# Nanobody mutants against dihydroneopterin aldolase

The nanobody covers a patch of an alphaproteobacterial dihydroneopterin aldolase where strands, loops and a short stretch of helix meet. This surface mixes nonpolar side chains and exposed backbone with acidic glutamates.

Target sequence: MTVTVTRHFHLEGLECACRIGAYDHERLGPQRVIIDAEIRLSGETEPQRDTLEATLNYDMIRSSILQIATSRHFDLQETLAREIFDSLAGLAGVTGVRVRTAKPEAYEDCRQIAYELSSLS

Starting nanobody: QLQLVESGGGLVQAGGSMRLSCAASGTLRIKSMGWHRQAPGKQRELVARISLTWAYYDDSVKGRFTISRDNTKNTVYLQMNSLKVEDTAVYYCAATGYARTIGDPGKVYWGQGTQVTVSS

Predicted complex (target, then binder):
């Protein structure tokens, strides 16, 4: 009997000053957005040597997210999340992606409103 | 509704300091407050904004300006240090309330503006 092993990177709680939202008051400037990402990696790309050249550089995860989230105004969390998802899914060795965006200051009576886009189960 | 009253503007020499205040009155619960400025011939731009948990600063003022909020008085302050001639502008207080229903845009309330003039 064999054990199924999966490989994942997690980026949790990335804070961005992000221009997002469809309402006039949201177009006045950036607001705080929290972004989480989970990246599933191919078993075939597991490092065979203990070197940076053998692995996905996880700095690329953070830099890809920040590049997109600060690039322009987004009306919808869905659009922001899709662009991040597609960028991360294009990284070498990636076999699945989960992206979550959250607006922690949208409502007084809840902690946040968040959107999640995932190819993971 | 909400009324905003700014105070504290005036003339100051470059390198000096000035503190702006903006008091909000009314029954609306306030999500965020902030300061925008408009120099002659330019568009109004965000200077700083503060919510319950977070403050944002434009890059041009980081390290020199500090925004703070007294929730018991519904008052926002902008402490401006190391002032430069390019900080000369009309400074407007802004406040945003929470959206009341799905799809209901929150209103932005503006003050009348206070002139800040920095002389060299």
């Amino acid at each position: 009997m064999t054990v199924t092993v999966t490989r994942h990177f997690h980026l949790e709680g990335l804070e961005c000053a992000c221009r997002i939202g469809a309402y006039d008051h949201e177009r006045l400037g950036p607001q705080r957005v929290i972004i989480d990402a989970e990246i599933r990696l191919s078993g075939e790309t597991e490092p065979q040597r203990d070197t940076l050249e053998a692995t996905l550089n996880y700095d690329m995860i953070r830099s890809s997210i920040l590049q997109i989230a600060t690039s322009r105004h987004f009306d919808l969390q869905e659009t922001l999340a899709r662009e991040i998802f597609d960028s991360l899914a294009g990284l070498a060795g990636v076999t699945g992606v989960r992206v979550r965006t959250a607006k922690p200051e949208a409502y007084e009576d809840c902690r946040q409103i968040a959107y999640e886009l995932s190819s993971l189960s | 509704q909400l009324q905003l009253v700014e105070s504290g503007g005036g003339l100051v020499q470059a390198g000096g300091s000035m503190r702006l205040s903006c008091a909000a009155s009314g029954t609306l619960r306030i999500k965020s407050m902030g300061w925008h400025r408009q120099a002659p011939g330019k568009q109004r731009e965000l200077v700083a904004r503060i919510s319950l948990t977070w403050a944002y600063y434009d890059d041009s003022v980081k390290g020199r300006f500090t925004i703070s909020r007294d929730n018991t008085k519904n008052t926002v302050y902008l402490q401006m240090n190391s002032l430069k001639v390019e900080d000369t502008a009309v400074y407007y207080c802004a406040a945003t309330g929470y959206a009341r229903t799905i799809g209901d845009p929150g209103k932005v309330y503006w003050g009348q503006g206070t002139q800040v003039t920095v002389s060299s």

Every structure and every effect on binding described here comes from computational prediction, not measurement. Residues are numbered sequentially along each chain, not by an antibody scheme. Each mutant is made from and compared with the reference, the best design so far.

## W54Q

Binder Trp54, in CDR2, rests against target Ala17, Gln31 and Arg32. What happens when it becomes glutamine?

Prediction: The mutation is expected to reduce affinity, and the complex cannot be placed reliably. Glutamine probably lacks the broad face needed to cover these strand residues.

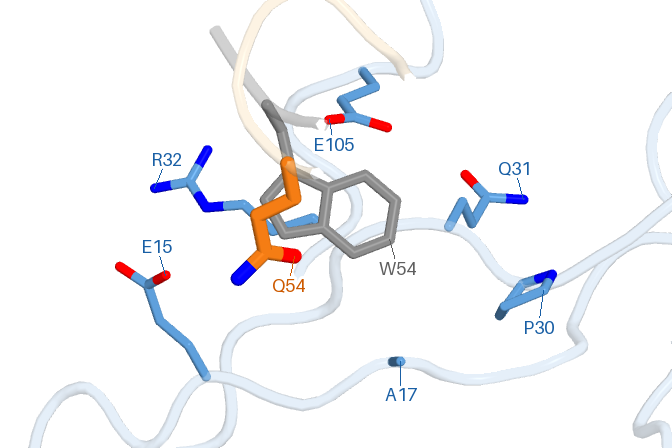
W54Q near target Ala17, Gln31 and Arg32, with the old side chain gray, the new one orange and target residues blue. These views use one predicted model apiece and draw its polar contacts as dashes; some don't hold up in repeat predictions, and the text doesn't count them.

## R29S/V108T

Binder Arg29, in CDR1, forms a salt bridge with target Glu108, while binder Val108, in CDR3, touches target His25 and Leu28. How do serine and threonine compare?

Prediction: The pair is favored by the calculation and becomes the reference. Ser29 hydrogen-bonds to target Glu108, and Thr108 keeps only the Leu28 contact. The salt bridge appears dispensable, though neither mutation can be credited alone.

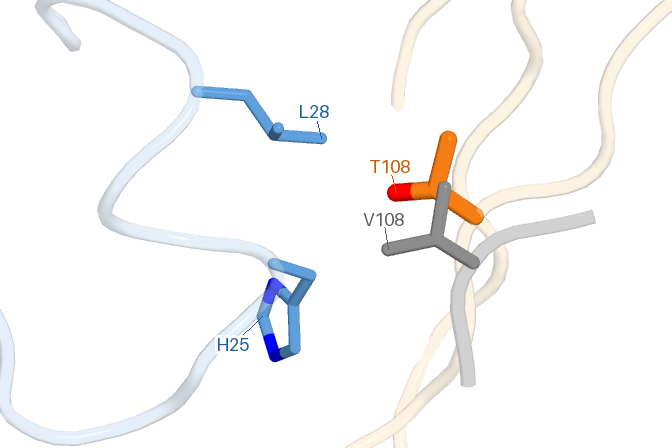
V108T beside target His25 and Leu28.

## W54H/T96S/T108Q

Binder Trp54 covers the target strands, Thr96 grazes target His25, and Thr108 meets target Leu28. What follows from changing all three?

Prediction: This mutant is far inferior by the score and has no dependable pose. Shrinking the tryptophan ring system is a plausible cause, but the CDR3 mutations may contribute.

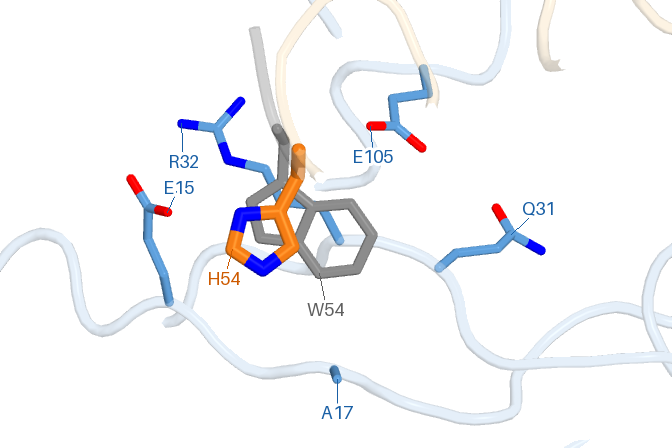
W54H with target Ala17, Gln31 and Arg32.

## Y98V

In CDR3, binder Tyr98 lies against target Tyr107 and Glu108. Can valine take its place?

Prediction: Valine is predicted to weaken binding, and its contacts are uncertain. A short, branched side chain may not reach the loop that the ring touches.

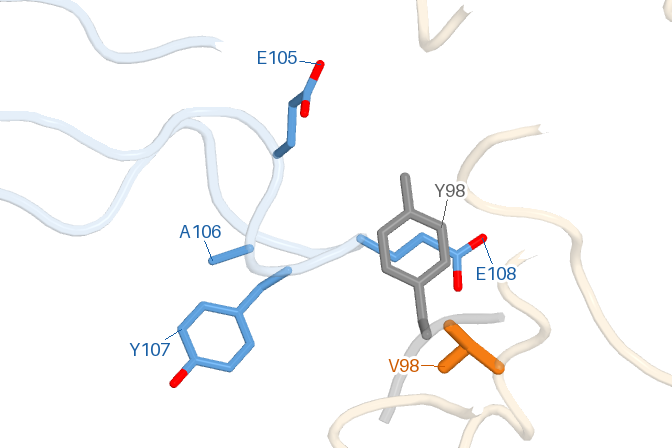
Y98V, overlaid on the reference pose, near target Tyr107 and Glu108.

## W54V

How does a small hydrophobic residue fare where binder Trp54 meets target Ala17, Gln31 and Arg32?

Prediction: It comes out far behind, without a trustworthy pose. Together with the glutamine result, this suggests that the site needs a large, flat side chain and that hydrophobicity alone is insufficient.

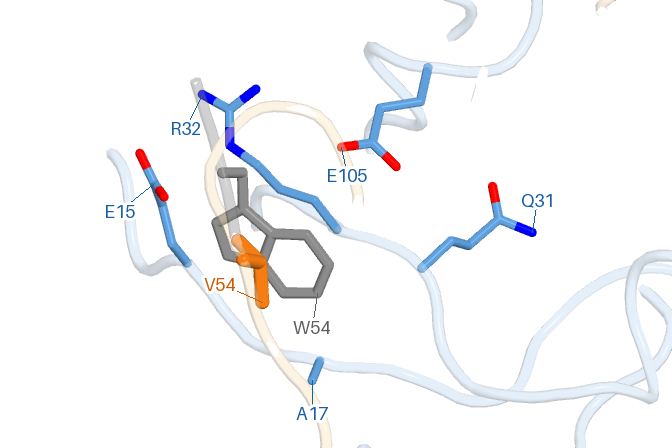
W54V facing target Ala17, Gln31 and Arg32.

## Y98N

What if polar asparagine replaces binder Tyr98 against target Tyr107 and Glu108?

Prediction: A large loss of affinity is expected, and no reliable pose emerges. Neither asparagine nor valine substitutes for tyrosine, which points to a need for its ring and reach.

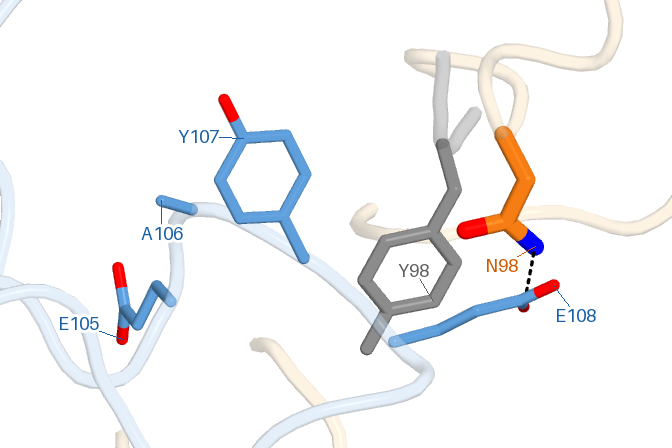
Y98N beside target Tyr107 and Glu108.

## S32Y

Binder Ser32, in CDR1, has no consistent contact with the target. What does tyrosine do here?

Prediction: S32Y is predicted to strengthen binding and is carried forward. Tyr32 lies against target Glu105 and hydrogen-bonds to it, probably because its length brings a donor to a group that serine cannot reach. Binder Arg49 also gains a hydrogen bond to the target Gly29 backbone, and Trp54 a contact with target Pro30.

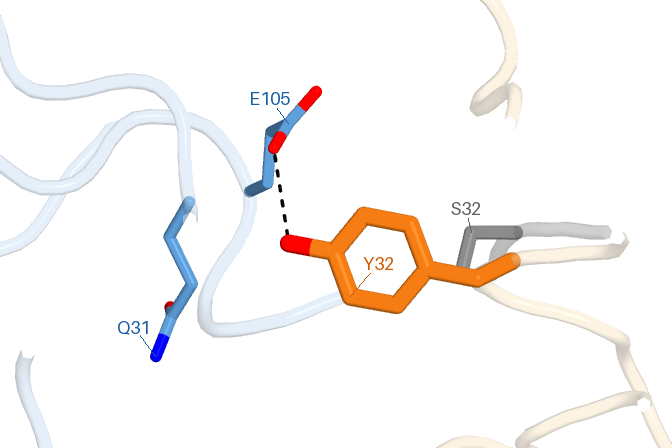
S32Y with target Gln31 and Glu105.

## R49M/Y98F/G106T

Binder Arg49, in CDR2, hydrogen-bonds to the backbone of target Gly29 and Pro30. Binder Tyr98 meets target Tyr107 and Glu108, and Gly106 brushes target His25. How does this combination fare?

Prediction: The calculation disfavors it. Phe98 keeps the ring contacts, Thr106 hydrogen-bonds to His25, and binder Lys31 and Ala99 gain contacts with target Glu105 and Tyr107, respectively. Met49 touches Gly29 and Pro30 but cannot donate hydrogen bonds, a loss that may outweigh those gains.

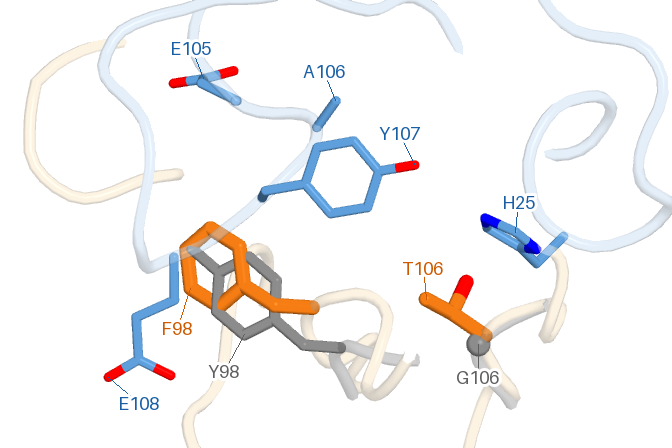
Y98F and G106T among target His25, Tyr107 and Glu108.

## R49L/T96Q/Y98H

Binder Arg49 bonds to target backbone, Thr96 touches target His25, and Tyr98 lies on target Tyr107 and Glu108. What do leucine, glutamine and histidine bring?

Prediction: The mutant falls far behind the reference, with no credible pose. Losing arginine's donors and tyrosine's larger ring together could explain this, although the effects cannot be separated.

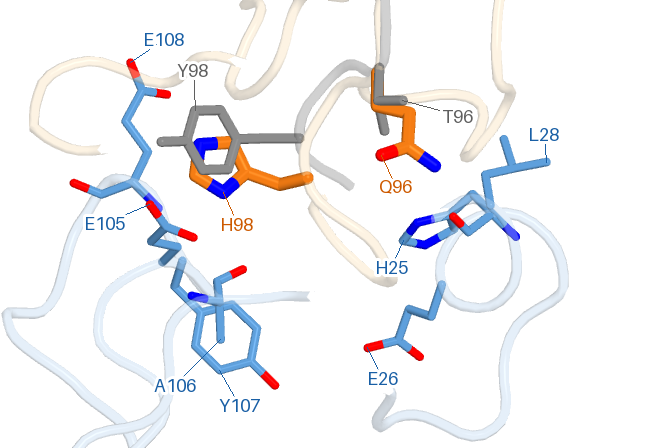
Y98H and T96Q, overlaid on the reference pose, near target His25, Leu28 and Tyr107.

## Y56T

Binder Tyr56, in CDR2, covers target Ala17 and Pro30. Does threonine serve as well?

Prediction: Y56T is inferior by the score. Thr56 reaches only Pro30, and binder Trp54 loses its own Pro30 contact. The tyrosine ring may both cover this nonpolar spot and support its neighbor.

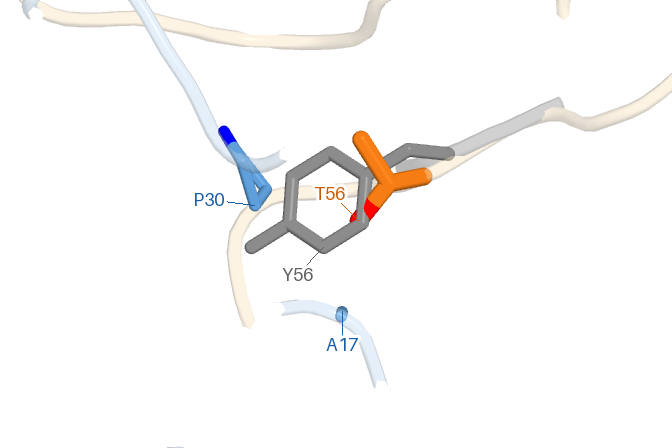
Y56T against target Ala17 and Pro30.

## R49N

Binder Arg49 donates hydrogen bonds to the backbone of target Gly29 and Pro30. What happens with asparagine, another donor?

Prediction: Weaker binding is expected. Asn49 makes no lasting target contact, although binder Lys31 picks up target Glu105. A donor here apparently needs length as well.

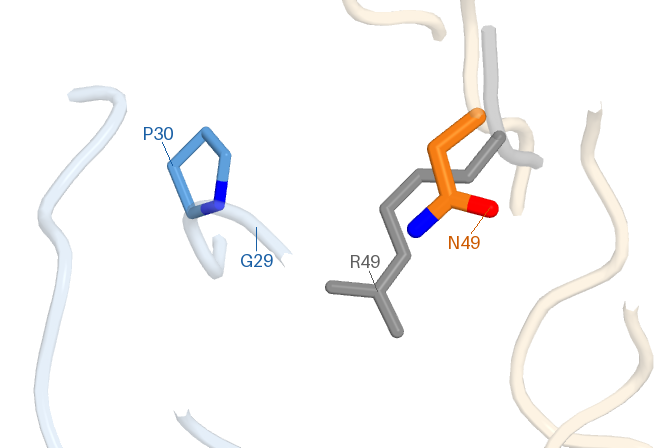
R49N near target Gly29 and Pro30.

## G97A

Binder Gly97, in CDR3, makes no regular target contact. Does adding a methyl group matter?

Prediction: The score is essentially unchanged, and the reference keeps glycine. Ala97 also stays clear of the target, which probably explains the tie.

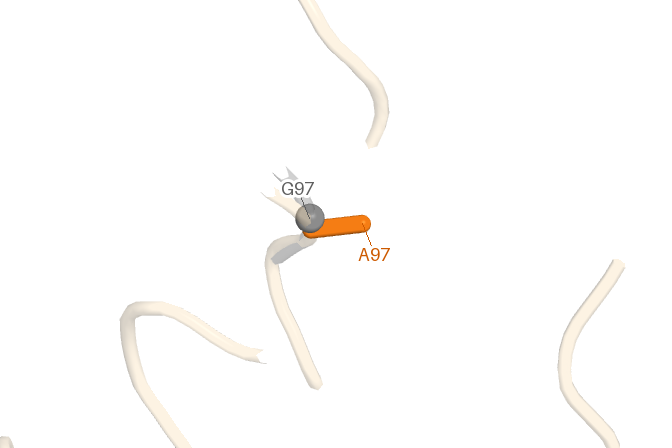
G97A, with no target residue close enough to draw.

## Y32F/Y56F/P105L

Binder Tyr32 hydrogen-bonds to target Glu105, Tyr56 covers target Ala17 and Pro30, and binder Pro105 touches target Tyr23. What if both hydroxyls go and proline becomes leucine?

Prediction: The mutant comes out behind. Phe56 and Leu105 keep their predecessors' partners, while Phe32 touches target Gln31 and Glu105 without the hydrogen bond. That missing bond is a likely cause, though it is not tested alone.

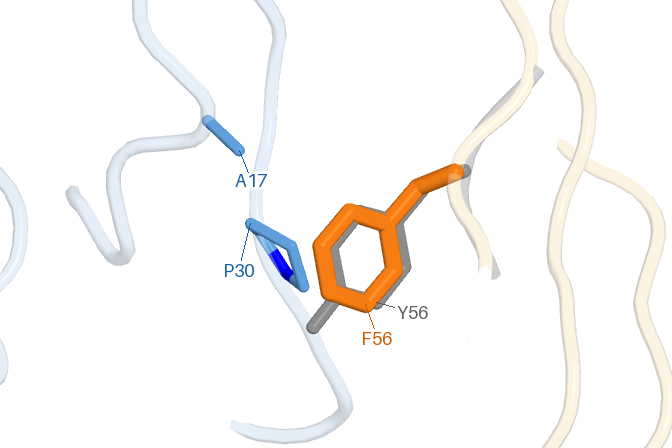
Y56F over target Ala17 and Pro30.

## K31R/L52K/T108V

Binder Lys31, in CDR1, only skims target His25, Glu105 and Ala106. Binder Leu52 has no steady partner, and Thr108 touches target Leu28. What is the effect of replacing them together?

Prediction: These mutations are expected to enhance affinity, and all enter the reference. Arg31 hydrogen-bonds to the Ala106 backbone, the restored Val108 touches both His25 and Leu28, and Lys52 stays off the target. Arginine's extra donors or valine's nonpolar surface could be responsible.

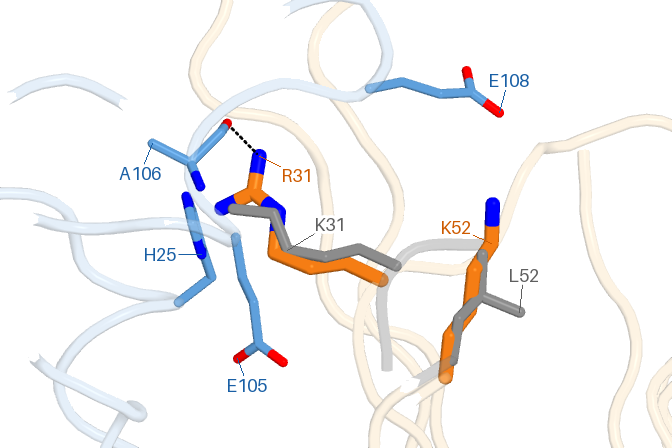
K31R and L52K, shown with target His25, Glu105 and Ala106.

## T96D

Binder Thr96, in CDR3, sits against target His25. How does aspartate fit?

Prediction: T96D is superior by the score and is retained. Asp96 touches target Leu28, binder Arg31 gains hydrogen bonds to target Gln31 and the His25 backbone, and binder Tyr32 now meets Gln31. Binder Pro105 loses a backbone hydrogen bond to His25. The benefit may be indirect, with the carboxylate helping to orient Arg31.

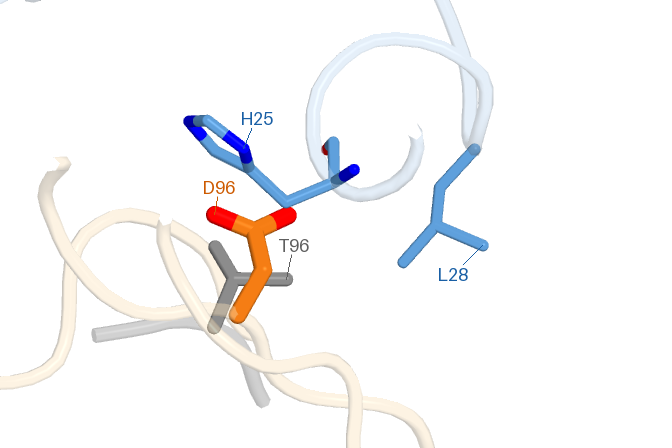
T96D beside target His25 and Leu28.

## R49N/Y56I/A94M

Binder Arg49 lies along target Leu28 to Pro30, Tyr56 covers target Ala17 and Pro30, and Ala94 grazes Leu28. Where does this triple mutant rank?

Prediction: It is strongly disfavored by the calculation. Asn49 and Met94 have no stable target contacts, while Ile56 touches Ala17, Pro30 and target Gln31. Binder Trp54 trades its Pro30 and Gln31 contacts for a hydrogen bond to target Glu15, and Arg31 shifts from the backbone of target His25 to that of Glu105. R49N, already unfavorable alone, probably accounts for part of the drop.

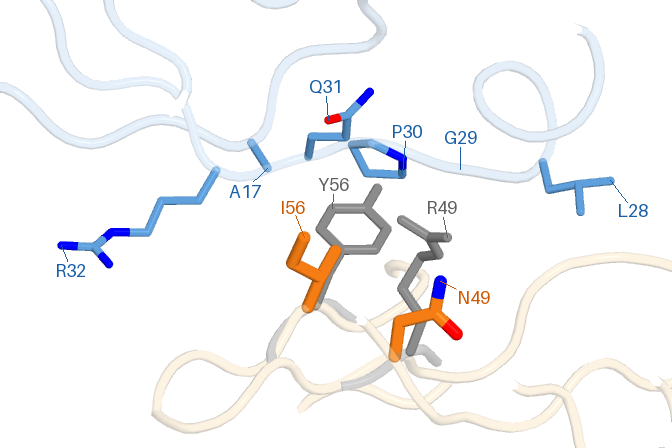
Y56I and R49N near target Ala17, Gly29, Pro30 and Gln31.

## G103R

Binder Gly103, in CDR3, has only a glancing contact with target Tyr23. What does arginine change?

Prediction: The mutant comes out about level and is not adopted. Arg103 finds no consistent partner, and binder Gly106 loses its backbone hydrogen bond to target His25. Position 103 seems peripheral.

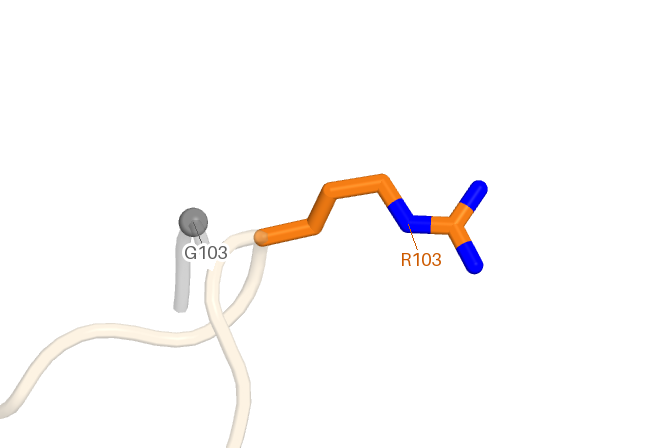
G103R, with no target residue within drawing range.

## R49S/Y56L/Y98T

Binder Arg49 bonds to the backbone of target Gly29 and Pro30, Tyr56 covers target Ala17 and Pro30, and Tyr98 meets target Tyr107 and Glu108. How do smaller residues perform?

Prediction: Binding is predicted to weaken greatly, and the pose is unresolved. Shortening these side chains probably removes support across the interface.

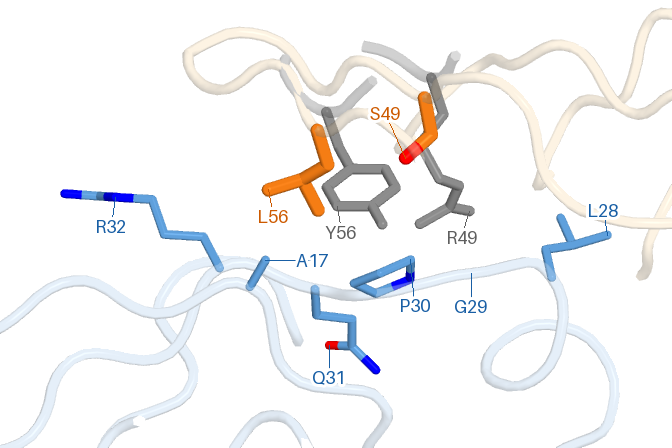
R49S and Y56L with target Ala17, Leu28, Gly29 and Pro30.

## The best design and what the target favors

The best design carries R29S/K31R/S32Y/L52K/T96D. It comes out far ahead of the start in the prediction, with a confidently modelled interface.

Final nanobody: QLQLVESGGGLVQAGGSMRLSCAASGTLSIRYMGWHRQAPGKQRELVARISKTWAYYDDSVKGRFTISRDNTKNTVYLQMNSLKVEDTAVYYCAADGYARTIGDPGKVYWGQGTQVTVSS

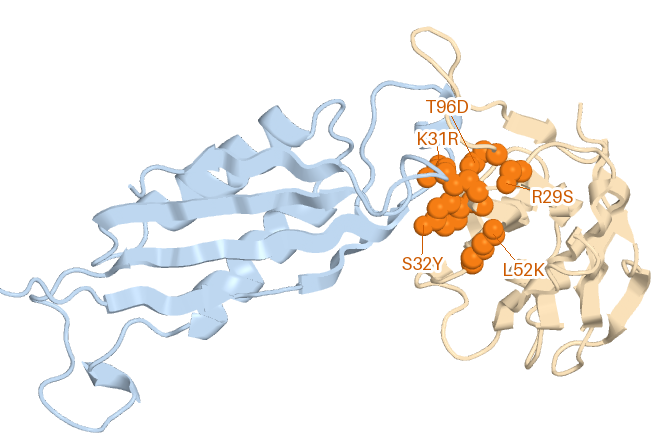
The final complex, with the target pale blue, the binder pale orange and side chains that differ from the start as orange spheres.

The predictions favor large aromatic residues on the binder: Trp54 and Tyr56 over target Ala17 and Pro30, and Tyr98 against target Tyr107 and Glu108. They also favor long hydrogen-bond donors, with Arg49 reaching the backbone of target Gly29 and Pro30, and Tyr32 reaching target Glu105.

Around target His25 and Leu28, the preferred binder combines Asp96 with Arg31 and Val108, while framework His36 and Trp110 also cover Leu28. The evidence for Arg31, Val108 and Ser29 comes only from combined mutations.

The calculations argue against shrinking the aromatics at binder positions 54, 56 and 98 or shortening Arg49, and, less directly, against removing the Tyr32 hydroxyl. Added bulk that does not reach the target, as at positions 97 and 103, brings no predicted gain.